Scientist: A phenylalanine on a strand lies amid the site we are considering on the addiction module toxin RelE, from Planctomycetota.

The target's sequence is: MAYPEHRFSPEDFLQFFELHEFTDARSDLVLDDDDLYALQVCIMLAPDKPPVISGTGGLRKIRFAPSRLNLGKSGAYRICYAYFAEANIVLLVLVYTKNEQDNLSKAQKNAIRDALASIEEDLCN

The starting minibinder, 77 residues long, is: MDEEEKEFDKFYKRYKRRYKKRARRLQKKGYKAYLYDEEYRNKSGNLIRIFQYEIKDKDGKVILYSRTIFNEPNIPR

A model of the two together, with the target as the first chain:
């Protein structure tokens, strides 16, 4: 996705948080601040458009391929995030490549749901 | 050029005000929240600003990290 021109007020600009696991994973994938900025713009365009994954309590998934990396049309990365709309917060949870095929188990979904509820309470209330 | 940077500066200061409020609420809950600013110019000459939190539990372990990146062309005129 290219960098589109944006019109955001300070009140509408989203705050981006990362779980420790996300920060470690993007470092391992050598995704730098330019990549992170591109991801933030991508999400801010329509943070609620990707559907919530059933059973997770708010986790959404997108495909992401910053144009500067020239990774092909389908995107090389999967980004999982939660969007706390009333608080203008995006929580970045997971990043992985297509090679890491990741179907969430019921136990993983339950753990994510519990974690998102706890984090939402702490950040938003 | 100077006018655009003035508008970016106003935007960023207003944004930071909101961020600091959230950090204070976290501190009242017993979390340690540390705020950091960075700024630099990228290769295209755009002013980049990064506003960060580190959020630690009572034992000093980082549990959440906030890193929000601002690029001058992304700010409304």
């Amino acid at each position: 996705m290219a960098y589109p021109e944006h019109r955001f007020s300070p009140e509408d600009f989203l705050q981006f948080f990362e779980l420790h696991e996300f920060t470690d994973a993007r470092s391992d994938l050598v995704l730098d601040d330019d990549d992170l900025y591109a991801l933030q713009v991508c999400i801010m365009l329509a943070p609620d458009k990707p559907p919530v994954i059933s059973g997770t309590g708010g986790l959404r998934k997108i495909r992401f391929a910053p144009s500067r990396l020239n990774l092909g049309k389908s995107g090389a990365y999967r980004i999982c995030y939660a969007y706390f709309a009333e608080a203008n917060i995006v929580l970045l949870v997971l990043v992985y490549t297509k090679n890491e095929q990741d179907n969430l188990s019921k136990a993983q979904k339950n753990a994510i749901r519990d974690a998102l509820a706890s984090i939402e309470e702490d950040l938003c209330n | 050029m100077d006018e655009e940077e003035k508008e970016f500066d106003k935007f960023y200061k207003r944004y930071k005000r909101r961020y600091k409020k959230r950090a204070r609420r976290l501190q009242k809950k017993g979390y340690k929240a540390y705020l950091y600013d960075e700024e630099y110019r990228n290769k295209s000459g755009n002013l980049i600003r990064i506003f960060q939190y580190e959020i630690k539990d009572k034992d000093g372990k980082v549990i959440l990290y906030s890193r929000t990146i601002f690029n001058e062309p992304n700010i409304p005129r």

How do they meet?

Colleague: Every structure and binding effect here is computed rather than measured. The binder's third strand pairs with the target strand carrying that phenylalanine, Phe17, while its first helix reaches from target Pro10 and Phe13 to Leu123. Each variant alters the best binder so far, the parent.

Scientist: With glutamine in place of Tyr19, valine in place of Ile69 and isoleucine in place of Phe70, is binding worse than the parent's?

Colleague: Yes, it is predicted to be worse. All three keep their partners, and Gln19 adds a hydrogen bond to target Gln15. The smaller side chains may cover target Phe13, Leu36 and Tyr37 less fully.

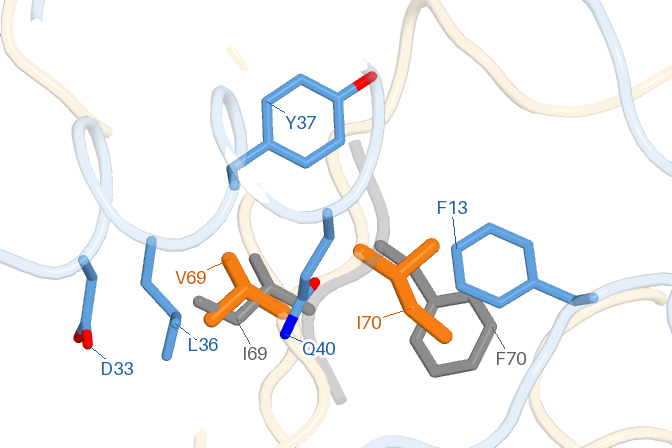
Valine replaces Ile69 and isoleucine replaces Phe70 near target Phe13 and Tyr37, with old side chains gray, new ones orange and target residues blue. Here and below, any dashes link polar atoms that lie close in one sampled model; the discussion ignores those that don't recur across predictions.

Scientist: Do glycine in place of Arg18 and tyrosine in place of Ser66 make a stronger binder?

Colleague: No, a far weaker one is predicted. Arg18 only grazes the target, but Ser66 hydrogen-bonds to the backbone of target Phe16, and tyrosine trades that bond for packing. Glycine may also loosen the helix.

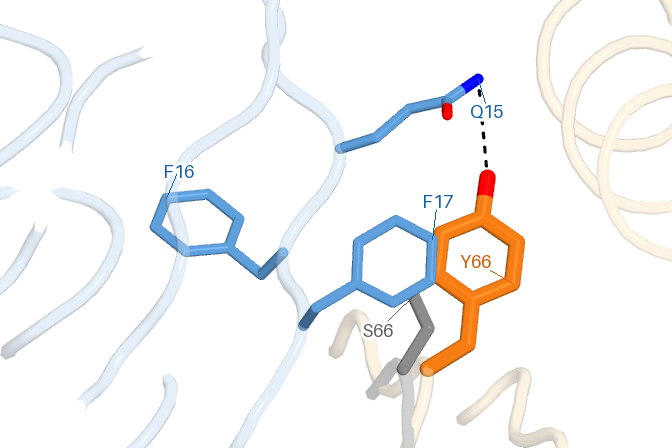
Tyrosine replaces Ser66 beside target Gln15, Phe16 and Phe17.

Scientist: Would glutamine in place of Tyr19, methionine in place of Ile55 and phenylalanine in place of Thr68 be a step backward?

Colleague: Yes, modelled binding worsens greatly. Position 55 leaves target Phe17, and position 68 loses its hydrogen bond to the target's Phe16 backbone. Either loss could matter.

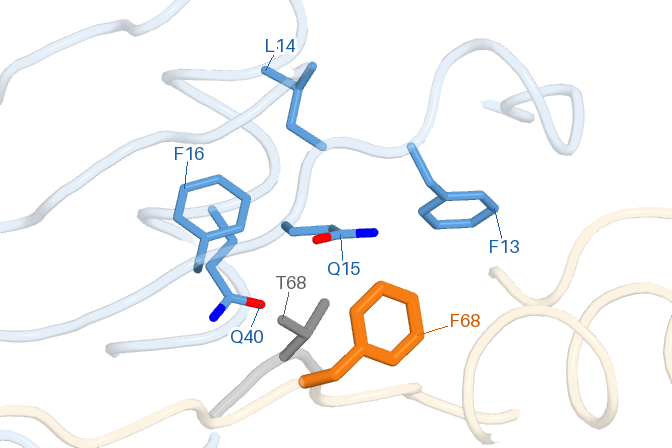
Phenylalanine replaces Thr68 near target Phe13 and Phe16.

Scientist: Is the variant with tryptophan in place of Phe11, arginine in place of Ile63 and tyrosine in place of Pro76 worse at binding?

Colleague: No, the predictions are comparable, so the parent stays. Tryptophan keeps the packing against target Pro10 and Phe13, and Arg63 gains a salt bridge to target Asp122. Losses, including position 76's contact with target Phe8, may offset that gain.

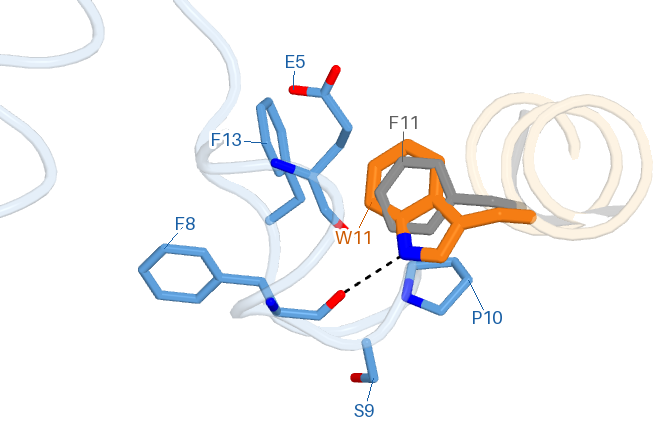
Tryptophan replaces Phe11 near target Phe8, Pro10 and Phe13.

Scientist: Is binding stronger with threonine in place of Arg14, proline in place of Ser66 and phenylalanine in place of Thr68?

Colleague: No, it is computed to be much weaker. The salt bridge to target Glu11 disappears, as do both hydroxyl bonds to the target's Phe16 backbone. Proline may distort the strand too.

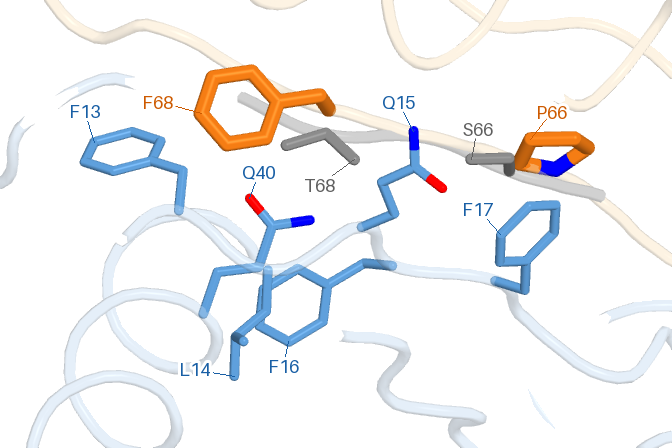
Phenylalanine replaces Thr68 and proline replaces Ser66 along target Phe13 to Phe17.

Scientist: Would leucine in place of Tyr19, tyrosine in place of Thr68 and valine in place of Asn74 set the binder back?

Colleague: Yes, predicted binding falls sharply. Leucine still meets target Gln15, but position 74 loses target Tyr37. Tyr68 packs against target Phe13, Phe16 and Gln40 without threonine's backbone bond, suggesting that extra packing is a poor replacement for it.

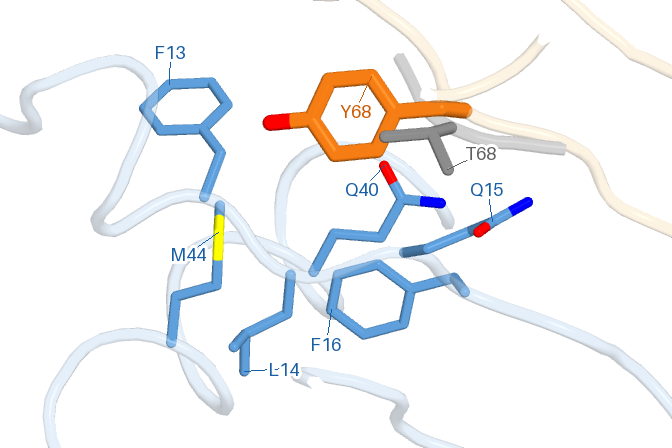
Tyrosine replaces Thr68 among target Phe13, Phe16 and Gln40.

Scientist: With arginine in place of Glu4 and asparagine in place of Thr68, is the variant worse than the parent?

Colleague: No, it is predicted to bind better, and both substitutions carry forward. Asn68 keeps the bond to the target's Phe16 backbone and shifts its packing from target Phe13 to Gln15 and Phe16. A small amide plausibly suits this strand edge. Position 4 makes no lasting contact either way, though its charge reversal could contribute.

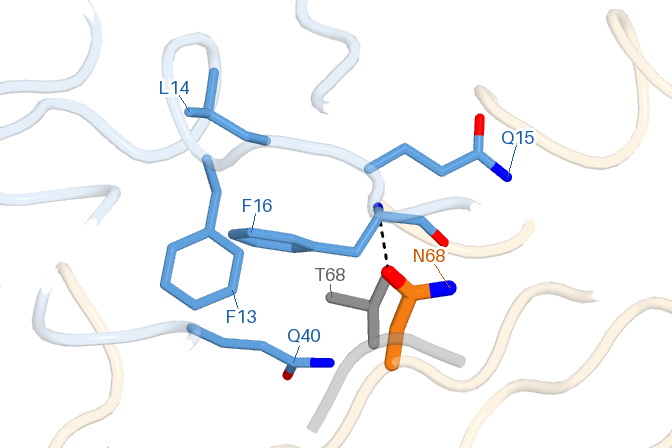
Asparagine replaces Thr68 beside target Gln15 and Phe16.

Scientist: Do lysine in place of Arg18 and prolines in place of Phe51 and Val62 give a stronger binder?

Colleague: Yes, stronger in the predictions, and this becomes the parent. Where arginine only brushes the target, Lys18 hydrogen-bonds to the backbone of target Glu11 and Phe13. Pro62 gains contact with target His20, and binder Ile63 pairs with that residue's backbone, apparently extending the strand pairing. Position 51 stays off the interface, and no substitution can be credited alone.

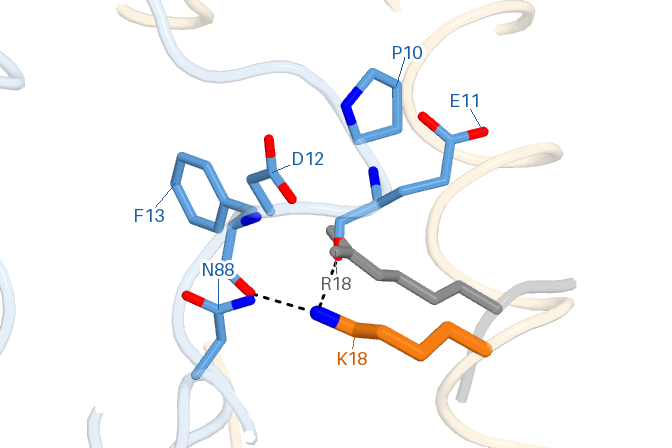
Lysine replaces Arg18 near target Glu11 and Phe13.

Scientist: Would lysine in place of Arg25 and phenylalanine in place of Tyr31 be a step backward?

Colleague: No, the prediction is more like standing still, and neither is kept. Arg25 has little contact to lose. Phe31 still rests against target Asp122 without tyrosine's hydrogen bond, so that bond seems dispensable.

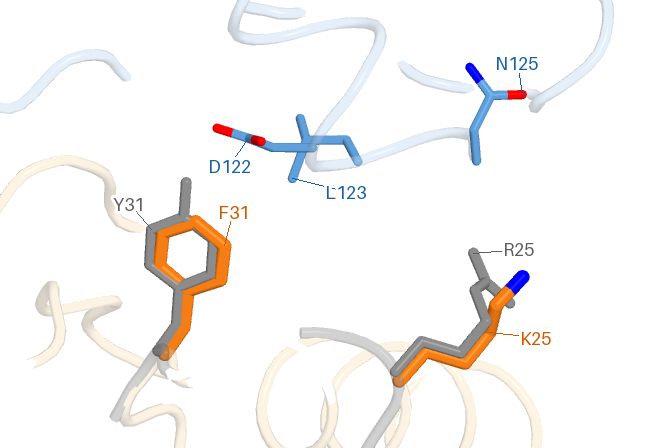
Phenylalanine replaces Tyr31 and lysine replaces Arg25 near target Asp122 and Leu123.

Scientist: Is binding worse with alanine in place of Phe11 and glutamate in place of Tyr65?

Colleague: Yes, far worse, as modelled. Alanine no longer reaches target Phe13. Glu65 keeps the backbone pairing and bonds to target Thr23, but puts a negative charge beside target Glu18. Lost packing or repulsion could be responsible.

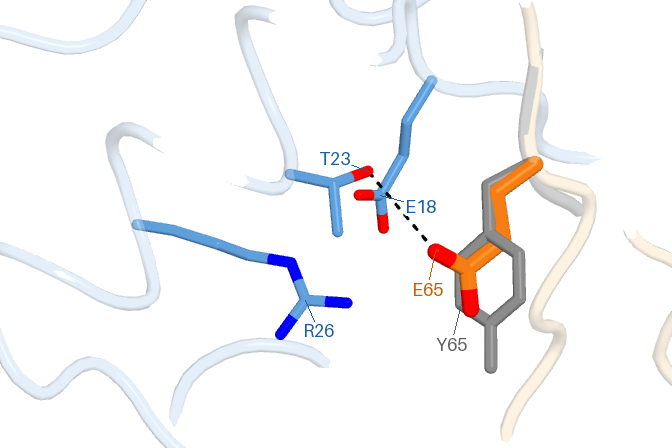
Glutamate replaces Tyr65 near target Glu18, Thr23 and Arg26.

Scientist: Is the variant with threonine in place of Ile69, histidine in place of Asn71 and leucine in place of Ile75 a stronger binder?

Colleague: No, it is expected to be weaker. Thr69 keeps target Tyr37 but loses Asp33 and Leu36, perhaps being too small and polar for that helix face. His71 still meets target Tyr37, while position 75 moves from target Tyr3 to Glu5.

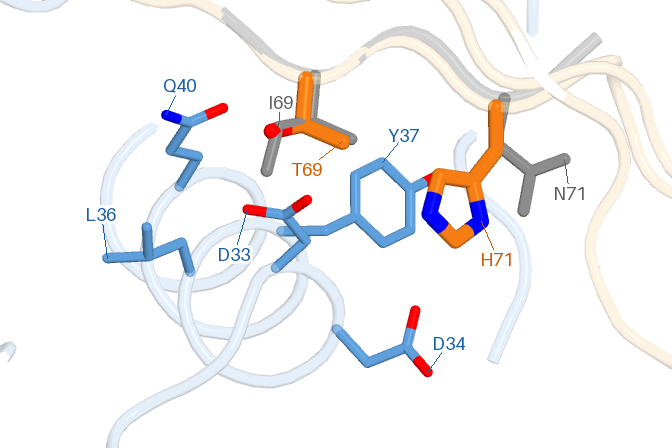
Threonine replaces Ile69 and histidine replaces Asn71 near target Leu36 and Tyr37.

Scientist: Would valine in place of Phe11, alanine in place of Ser66 and glutamine in place of Arg77 lose ground?

Colleague: Yes, computed binding worsens. Alanine cannot make serine's hydrogen bonds to target Gln15 and the Phe16 backbone. Valine still touches target Pro10 and Phe13, though it has less surface to offer, and position 77 has no stable partner before or after.

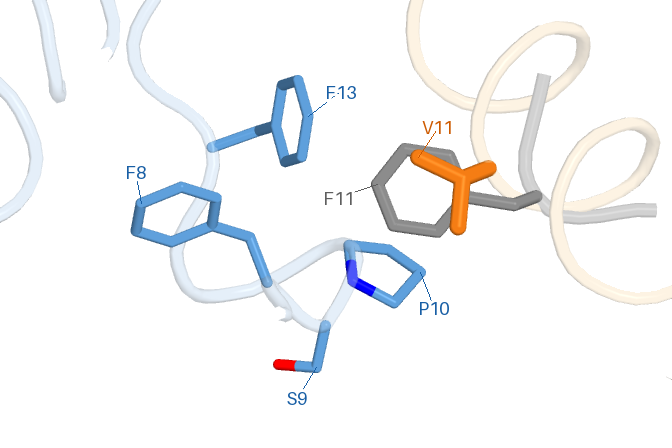
Valine replaces Phe11 near target Pro10 and Phe13.

Scientist: With leucine in place of Phe11 and alanine in place of Arg14, is binding worse than the parent's?

Colleague: Yes, worse by prediction. Leucine retains target Pro10 and Phe13, but alanine gives up arginine's contact with target Pro10 and its salt bridge to Glu11. That probably loosens the helix's hold, although the missing aromatic ring may count too.

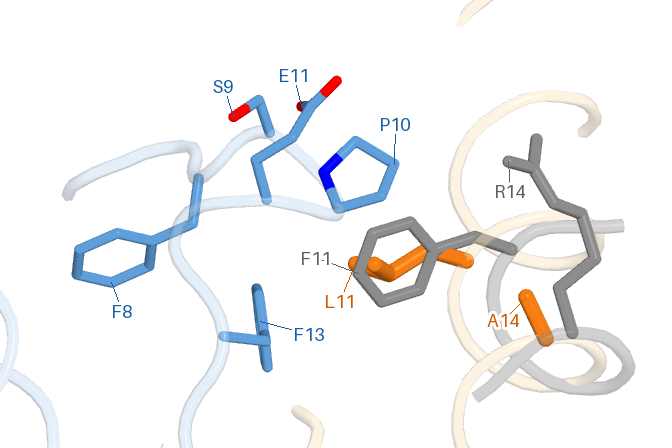
Leucine replaces Phe11 and alanine replaces Arg14 near target Pro10, Glu11 and Phe13.

Scientist: Do glutamine in place of Leu26, valine in place of Leu64 and phenylalanine in place of Tyr65 strengthen binding?

Colleague: No, it is predicted to be far weaker. Gln26 hardly reaches target Leu123, and Val64 keeps target Phe17 but exchanges Leu19 and Leu123 for Ile119. Phe65 retains only the backbone pairing with target Glu18. The hydrophobic patch seems less well filled.

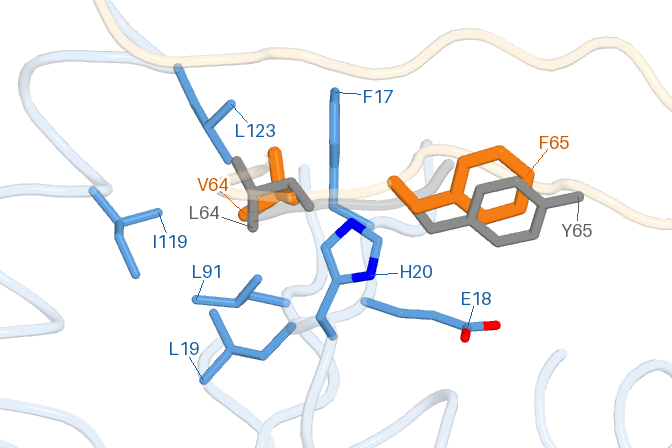
Valine replaces Leu64 and phenylalanine replaces Tyr65 near target Phe17, Glu18 and Leu123.

Scientist: Would methionine in place of Tyr53, glutamate in place of Tyr65 and serine in place of Glu72 be a step backward?

Colleague: No, modelled binding holds about level, and the parent stays. Met53 loses the bond to target Gln15 but still covers Phe17, and position 72 remains uninvolved. Glu65 keeps its backbone pairing, this time without the close charge clash with target Glu18. Glutamate can therefore be tolerated, which casts suspicion on Ala11 in the earlier variant containing both.

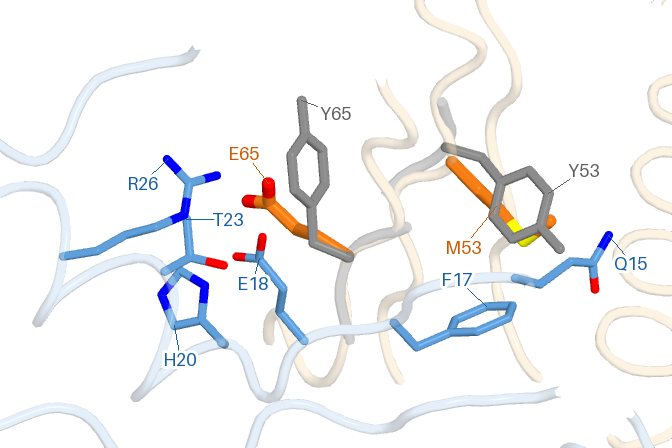
Glutamate replaces Tyr65 and methionine replaces Tyr53 near target Phe17, Glu18 and Thr23.

Scientist: Is the variant with lysine in place of Arg22, glutamine in place of Leu64 and tyrosine in place of Ile69 worse at binding?

Colleague: Yes, far worse in the predictions, with no reliable bound arrangement from which to read new contacts. In the parent, Arg22 and Leu64 both engage target Phe17 and Leu123, while Ile69 lies against target Leu36 and Tyr37, so several anchors may be disturbed together.

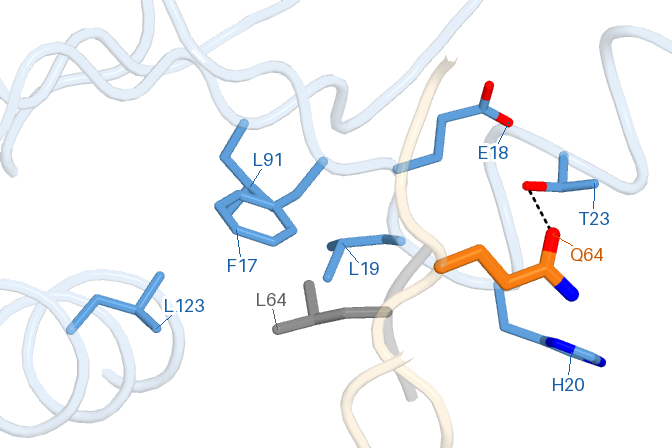
Glutamine replaces Leu64, shown with target Phe17, Leu19 and Leu123.

Scientist: Is the binder stronger with threonine in place of Phe11, asparagine in place of Arg14 and leucine in place of Asn71?

Colleague: No, it is computed to be much weaker. Thr11 loses target Pro10, and Asn14 touches that proline but forms no salt bridge with target Glu11. Leu71 keeps target Tyr37, so the helix substitutions look the likelier cause.

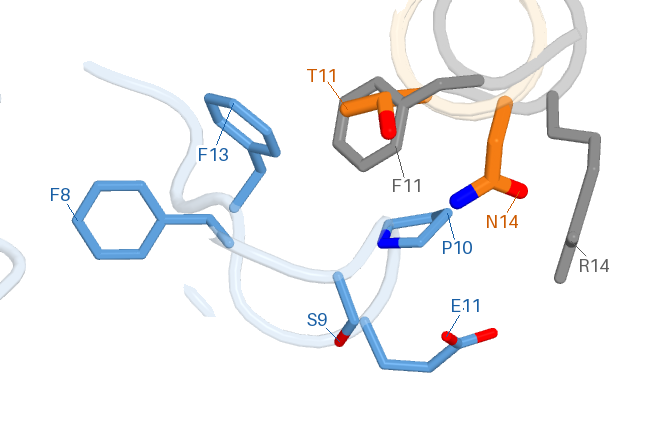
Threonine replaces Phe11 and asparagine replaces Arg14 near target Pro10, Glu11 and Phe13.

Scientist: Would asparagines in place of Arg22 and Tyr53, with leucine in place of Tyr65, set the binder back?

Colleague: Yes, predicted binding worsens greatly, and the binder's placement is too uncertain for new contacts to explain it. The parent's Arg22 and Tyr53 both bond to target Gln15 and lie against Phe17; asparagine may be too short for those jobs.

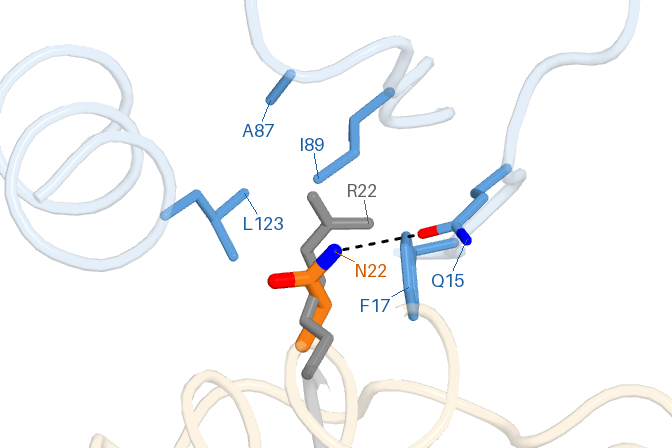
Asparagine replaces Arg22, shown with target Gln15, Phe17 and Ile89.

Scientist: Is binding worse with asparagine in place of Tyr15, glycine in place of Arg25 and leucine in place of Asn68?

Colleague: Yes, it is expected to be far worse. Leu68 packs against target Phe13 and Phe16 but cannot make the parent's hydrogen bonds to the target's Leu14 and Phe16 backbone. Asn15 nearly loses target Phe13, and glycine may destabilize the helix.

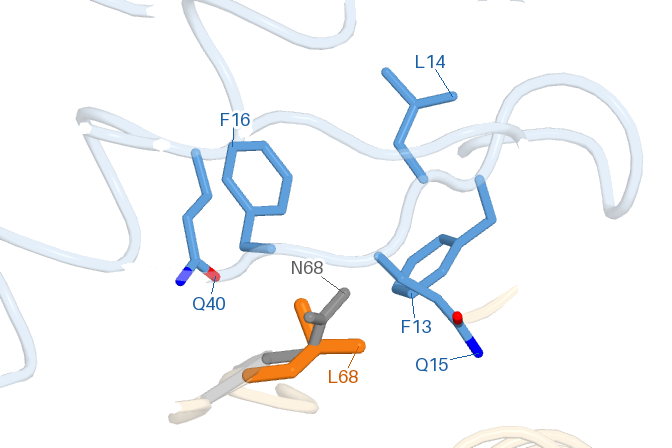
Leucine replaces Asn68 near target Phe13, Leu14 and Phe16.

Scientist: Which design comes out best overall?

Colleague: The one carrying Arg4, Lys18, Pro51, Pro62 and Asn68. It is predicted to bind far better than the starting design, with a confidently modelled interface.

Its sequence is: MDEREKEFDKFYKRYKRKYKKRARRLQKKGYKAYLYDEEYRNKSGNLIRIPQYEIKDKDGKPILYSRNIFNEPNIPR

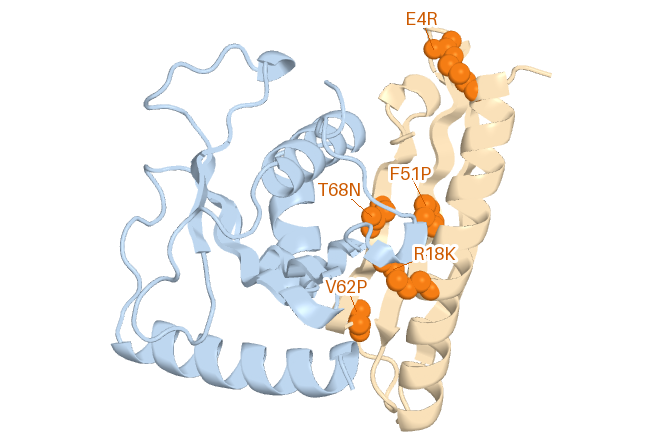
The final complex shows the target in pale blue and the binder in pale orange, with side chains that differ from the start as orange spheres.

Scientist: So what does this target want from a binder?

Colleague: The substitutions come in groups, so lessons about single positions are inferences. The predictions favor a binder strand paired along target Phe16 to His20, with proline at 62 leading into it and small polar side chains, serine at 66 and asparagine at 68, bonding to the target's backbone.

Around that strand they favor hydrophobic cover: an aromatic ring at binder position 11 and Tyr15 over target Phe13, leucines at 26 and 64 against target Leu123, and isoleucine at 69 against target Leu36 and Tyr37. On the binder's helix they favor long, basic side chains, with Arg14 pairing with target Glu11, Lys18 reaching the nearby backbone, and Arg22 spanning target Gln15, Phe17 and Leu123.

Binder positions 31, 53 and 65 appear more forgiving, provided their packing or backbone pairing survives. The predictions argue against shrinking the hydrophobic anchors, removing the charge at 14, putting glycine in the helix, and trading the hydrogen bonds at 66 or 68 for bulk.